# Side-chain swaps in a minibinder against NusB

The target is NusB, a transcription antitermination protein from Nitrosococcus oceani, and the binder is a helical miniprotein of 69 residues.

Target sequence: MSNRRSKARTAALQGLYQWQLMGQDVDKIDIEFIVQDIRGIDHAYFQELLRGVPQRQGELDECLGPFLDRPINEVDPVECAILRIGAFELLCRPEIPYRVVLNEAIELAKRFGAEHGHRYVNGILDKVAQKVRATEFRSRALRRRLQT

Starting design: GAEELLRRLLEMRRRVDSVEFPEFTRLRRLVKKEIPSFSPDSRKKIAKAMGDLVFAVADARERKAAAAQ

All structures and binding effects here are computed, so experiments might show something different.

The binder lays helix 3 along the target. Its Ala47, Met50, Val54, Phe55 and Ala58 cover a largely nonpolar strip that includes target Tyr17, Leu21 and Phe112. At one end, binder Arg43 and Lys44 rest on target Met22; at the other, binder Glu62 pairs with target Arg111. Helix 2 runs alongside, bringing binder Arg28, Lys32 and Ile35 up to target Asp76, Pro77 and Leu21, respectively. This design is the current lead until a mutant outranks it.

## Mutant 1: Glu62 to Asp

What Glu62 to Asp does to predicted binding is leave it about as is. The shorter acid still reaches target Arg111, and binder Asp59 joins the pairing, so either length seems to serve. Glu62 stays.

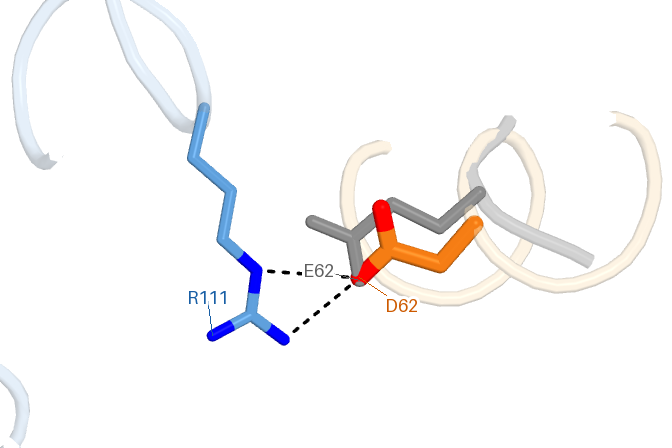
Binder Glu62 (gray) to Asp (orange), with target Arg111 (blue). Here and below, any dashes link polar atoms that lie close in one sampled model; only those that persist from model to model count as bonds in the text.

## Mutant 2: Ile35 to Phe

Introduce Ile35 to Phe and what you get is a steep decline in predicted binding. The ring still meets target Leu21, but binder Met50 loses that leucine, and binder Lys32 lets go of target Val75 and Pro77. A rigid ring in this spot may disturb the packing around it.

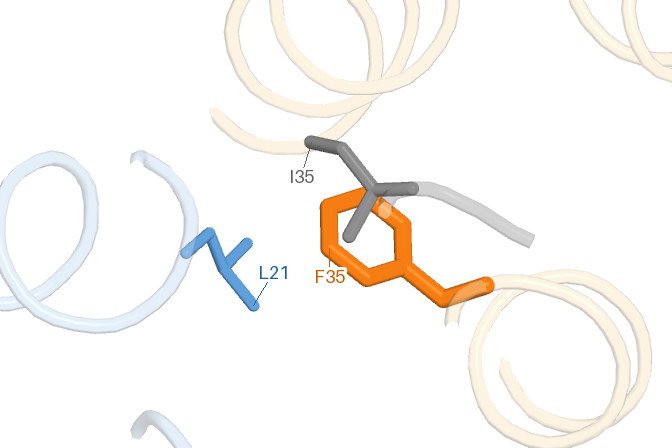
Ile35 to Phe, with target Leu21.

## Mutant 3: Met50 to Phe

Predicted binding after Met50 to Phe: reduced. Both side chains lie against target Tyr17 and Leu21. New contacts form elsewhere, but binder Lys32 loses its hydrogen bond to the target Val75 backbone. Flexible methionine probably fits this central site more comfortably.

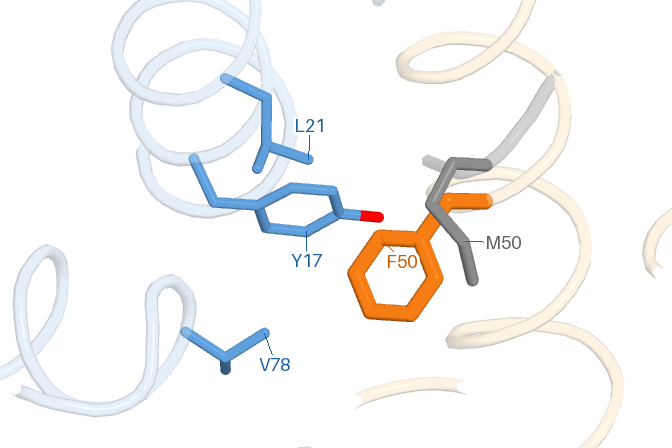
Met50 to Phe, with target Tyr17, Leu21 and Val78.

## Mutant 4: Arg43 to Pro

What Arg43 to Pro does to modelled binding is weaken it sharply. Arginine rests on target Met22, whereas the mutant cannot be placed reliably. Proline lacks an amide hydrogen and restricts the backbone, so it may distort the early part of helix 3.

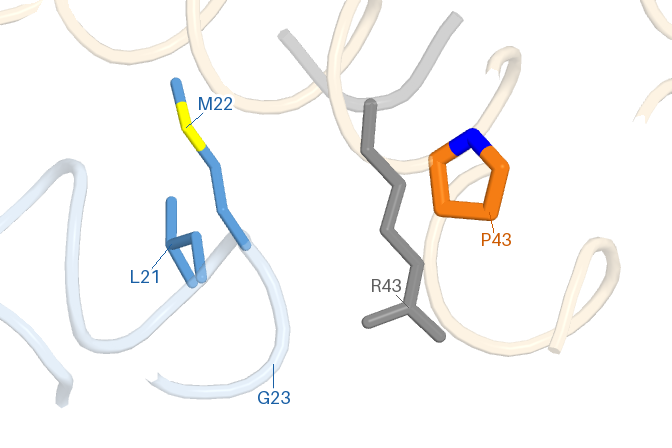
Arg43 to Pro, with target Leu21, Met22 and Gly23.

## Mutant 5: Ile35 to Tyr

Swap Ile35 to Tyr and you get no real shift in expected binding. The binder repositions, and the side chain leaves target Leu21 for Glu74, Val75 and Pro77. Binder Lys32 loses its hold there, while binder Thr25 and Arg28 find target Glu115 and Ala114. Gains and losses apparently cancel, and Ile35 stays.

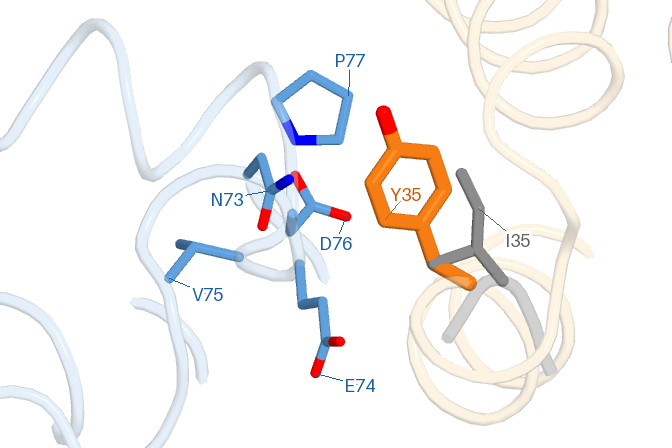
Ile35 to Tyr, with the old binder laid onto the new pose beside target Asn73 through Pro77.

## Mutant 6: Arg28 to Leu

Computed binding after Arg28 to Leu: greatly reduced. The salt bridge to target Asp76 goes, and leucine finds no lasting partner. It presumably lacks both the reach and the charge to tie helix 2 to that loop.

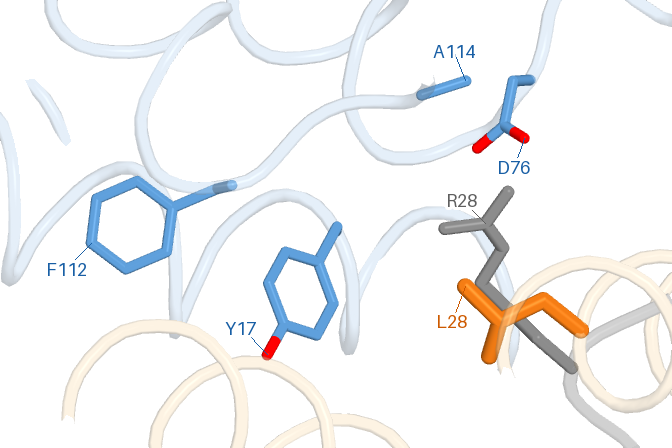
Arg28 to Leu, with target Tyr17, Asp76, Phe112 and Ala114.

## Mutant 7: Lys44 to Glu

What Lys44 to Glu does to predicted binding is strengthen it greatly. Lysine lies against target Met22 and Phe33; glutamate instead meets target Lys28, where a negative charge is plausibly more welcome than another positive one.

The neighbours settle in too. The binder Pro40 backbone hydrogen-bonds to target Gln24, binder Arg43 bonds to the target Met22 backbone, and binder Lys48 reaches target Asp30, although binder Ala47 slips off target Leu21. This mutant becomes the current lead.

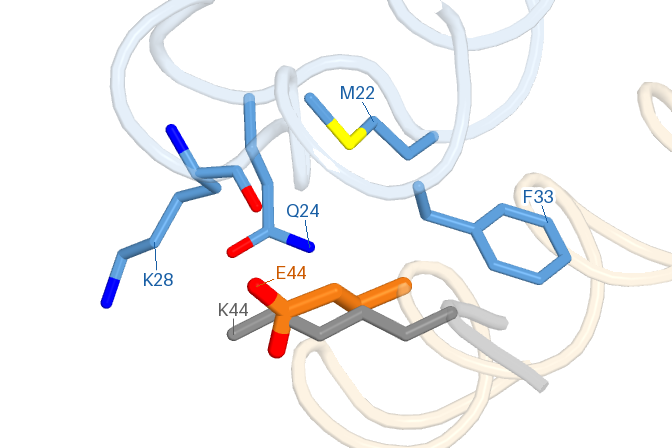
Lys44 to Glu, with target Met22, Gln24, Lys28 and Phe33.

## Mutant 8: Ile35 to Thr

Introduce Ile35 to Thr and what you get is much the same predicted binding. Threonine, branched like isoleucine, keeps the contact with target Leu21. Binder Val31 and Ala47 also close on that leucine, perhaps making up for the smaller side chain. The current lead stands.

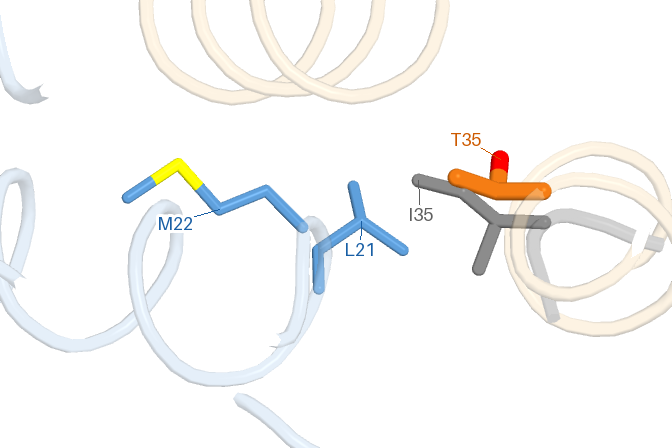
Ile35 to Thr, with target Leu21 and Met22.

## Mutant 9: Arg28 to Trp

Modelled binding after Arg28 to Trp: sharply reduced. A neutral indole cannot replace the salt bridge to target Asp76. Its bulk may also matter, but the mutant's placement is too uncertain to tell.

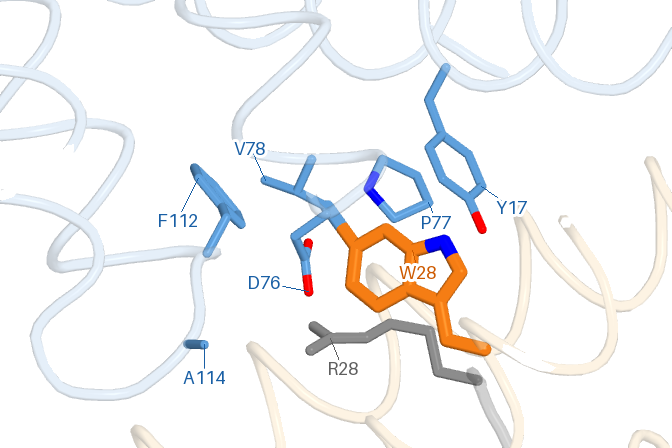
Arg28 to Trp, with target Tyr17, Asp76, Pro77, Val78, Phe112 and Ala114.

## Mutant 10: Arg43 to Gly

What Arg43 to Gly does to expected binding is weaken it. Arginine both covers target Met22 and bonds to its backbone, while glycine only grazes it. The bond from binder Pro40 to target Gln24 also goes, and a new salt bridge from binder Glu44 to target Lys28 does not compensate. Glycine may loosen the helix as well.

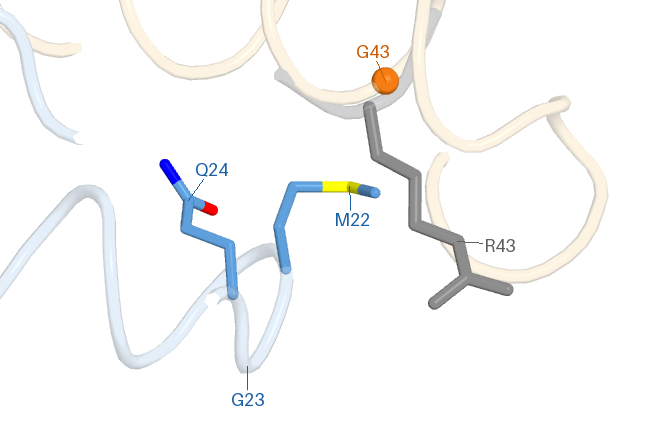
Arg43 to Gly, with target Met22, Gly23 and Gln24.

## Mutant 11: Ala47 to Tyr

Swap Ala47 to Tyr and you get a decline in computed binding. Alanine tucks against target Gln18 and Met22. Tyrosine instead reaches target Leu21 and Pro77, with its backbone bonding to target Tyr17. The binder shifts, probably to make room, and its Ile35 and Pro40 lose target Leu21 and Gln24.

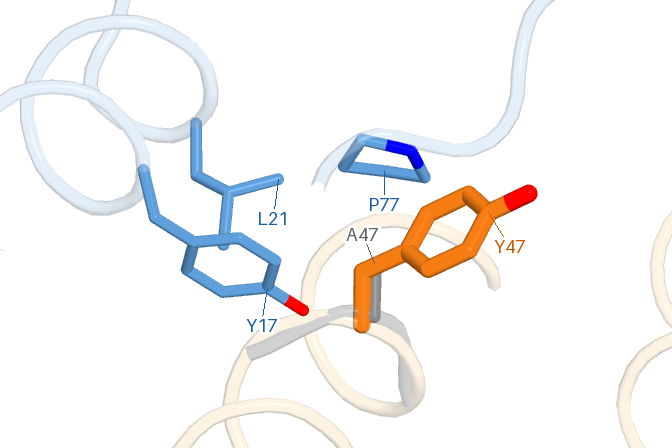
Ala47 to Tyr, with the old binder laid onto the new pose beside target Tyr17, Leu21 and Pro77.

## Mutant 12: Arg28 to Leu, alongside Glu44

Predicted binding after Arg28 to Leu, now in the lead carrying Glu44: reduced. Leucine gives up the salt bridge to target Asp76 and merely brushes target Tyr17. The charge pair seems to matter in both backgrounds.

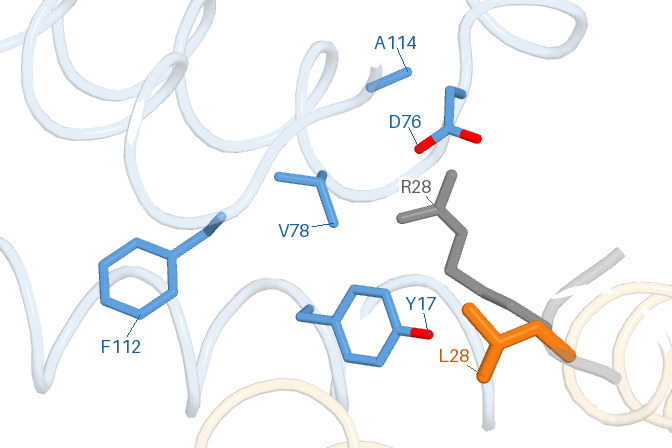
Arg28 to Leu, with target Tyr17, Asp76, Val78, Phe112 and Ala114.

## Mutant 13: Ala47 to Ile

What Ala47 to Ile does to modelled binding is weaken it severely. Isoleucine keeps target Gln18 and Met22 and adds Leu21, but binder Ile35 loses that leucine, and binder Pro40 and Arg43 lose their hydrogen bonds to the target. As with tyrosine, extra bulk here appears to cost the neighbours their contacts.

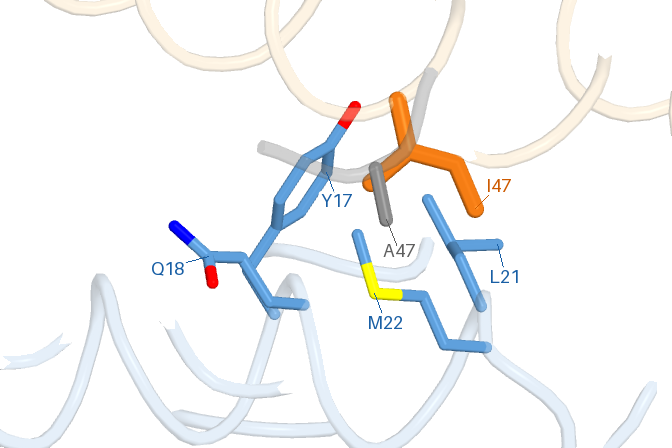
Ala47 to Ile, with target Tyr17, Gln18, Leu21 and Met22.

## Mutant 14: Phe55 to Arg

Introduce Phe55 to Arg and what you get is no clear shift in predicted binding. Phenylalanine covers target Thr10, Gln14 and Phe112. Arginine trades target Thr10 for Ile38 and hydrogen-bonds to target Gln14 and the Ile34 backbone, while binder Asp59 pairs with target Arg111. The cost of partly burying a charge may offset these gains, and the swap is not kept.

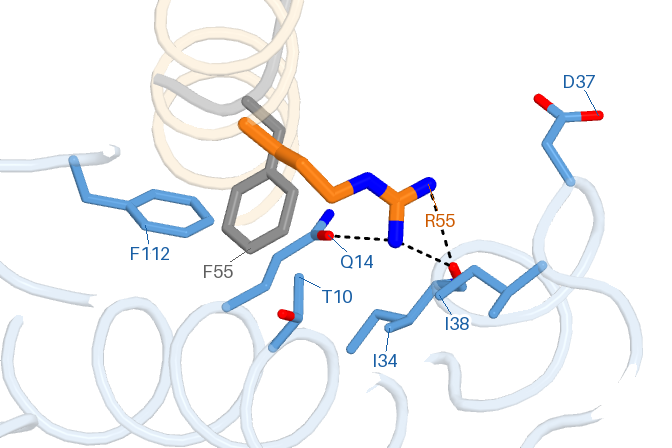
Phe55 to Arg, with target Thr10, Gln14, Ile34, Asp37, Ile38 and Phe112.

## Mutant 15: Phe55 to Thr

Expected binding after Phe55 to Thr: essentially unchanged. Threonine exchanges the ring's packing for a hydrogen bond to target Gln14, which suggests the ring is dispensable. The current lead stands.

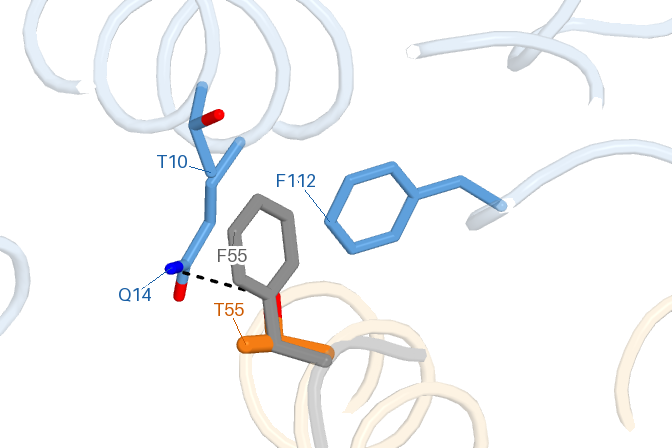
Phe55 to Thr, with target Thr10, Gln14 and Phe112.

## Mutant 16: Phe55 to Met

What Phe55 to Met does to predicted binding is strengthen it. Methionine keeps target Gln14 and Phe112 and reaches Leu13 in place of Thr10, so a flexible nonpolar chain may follow this surface better. Binder Asp59 pairs with target Arg111, though that also happens with Arg55 for no net gain. This becomes the current lead, carrying Glu44 and Met55.

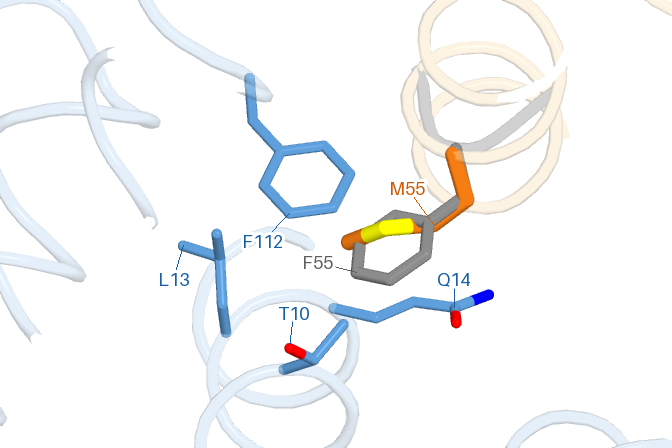
Phe55 to Met, with target Thr10, Leu13, Gln14 and Phe112.

## Mutant 17: Thr25 to Met

Swap Thr25 to Met and you get about the same computed binding. Threonine, on helix 2, has no persistent target partner, whereas methionine reaches target Ala114. Binder Arg28 gains contacts, including a salt bridge to target Glu79, but binder Met55 loses target Leu13. It looks like an even trade, and Thr25 stays.

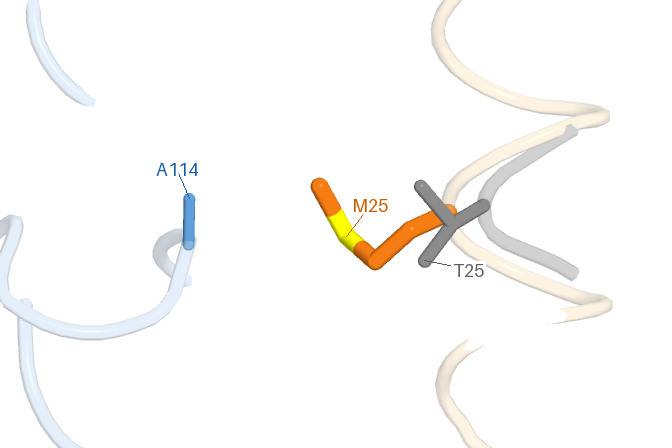
Thr25 to Met, with target Ala114.

## What NusB wants from a binder

The best design is mutant 16, combining Lys44 to Glu with Phe55 to Met. Its interface is confidently modelled, and its predicted binding is far better than the starting design's.

Final sequence: GAEELLRRLLEMRRRVDSVEFPEFTRLRRLVKKEIPSFSPDSREKIAKAMGDLVMAVADARERKAAAAQ

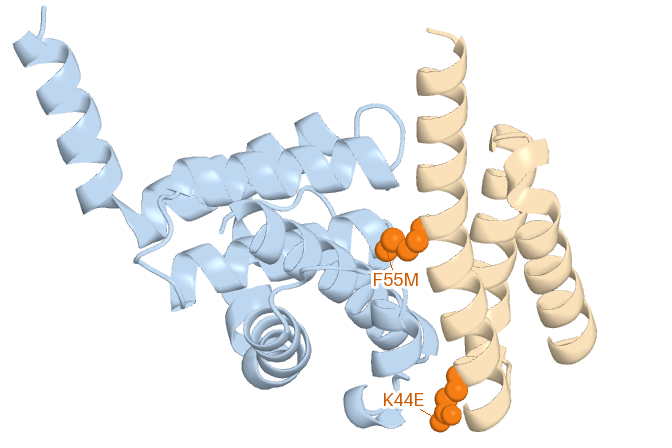
The final complex, with the target pale blue, the binder pale orange, and binder Glu44 and Met55 as orange spheres.

The predictions favor a binder whose helix 3 lies close along target Tyr17, Leu21, Met22 and Phe112. That means a small alanine at binder position 47 and flexible methionines at 50 and 55, supported by Val54 and Ala58, which are not varied here. Polar residues flank this core: glutamate at 44 facing target Lys28, arginine at 43 over target Met22, and either acid at 62 for target Arg111.

On helix 2, they favor keeping binder Arg28. Every replacement tried lowers predicted binding, although its salt bridge to target Asp76 is not evident in the final model. Binder position 35 accepts isoleucine or threonine, and tyrosine with a shifted pose.

They disfavor phenylalanine at binder positions 35 and 50, bulk at 47, and proline or glycine at 43. Added contacts alone are a poor guide on this surface, because a side chain that touches more of the target can leave its neighbours touching less.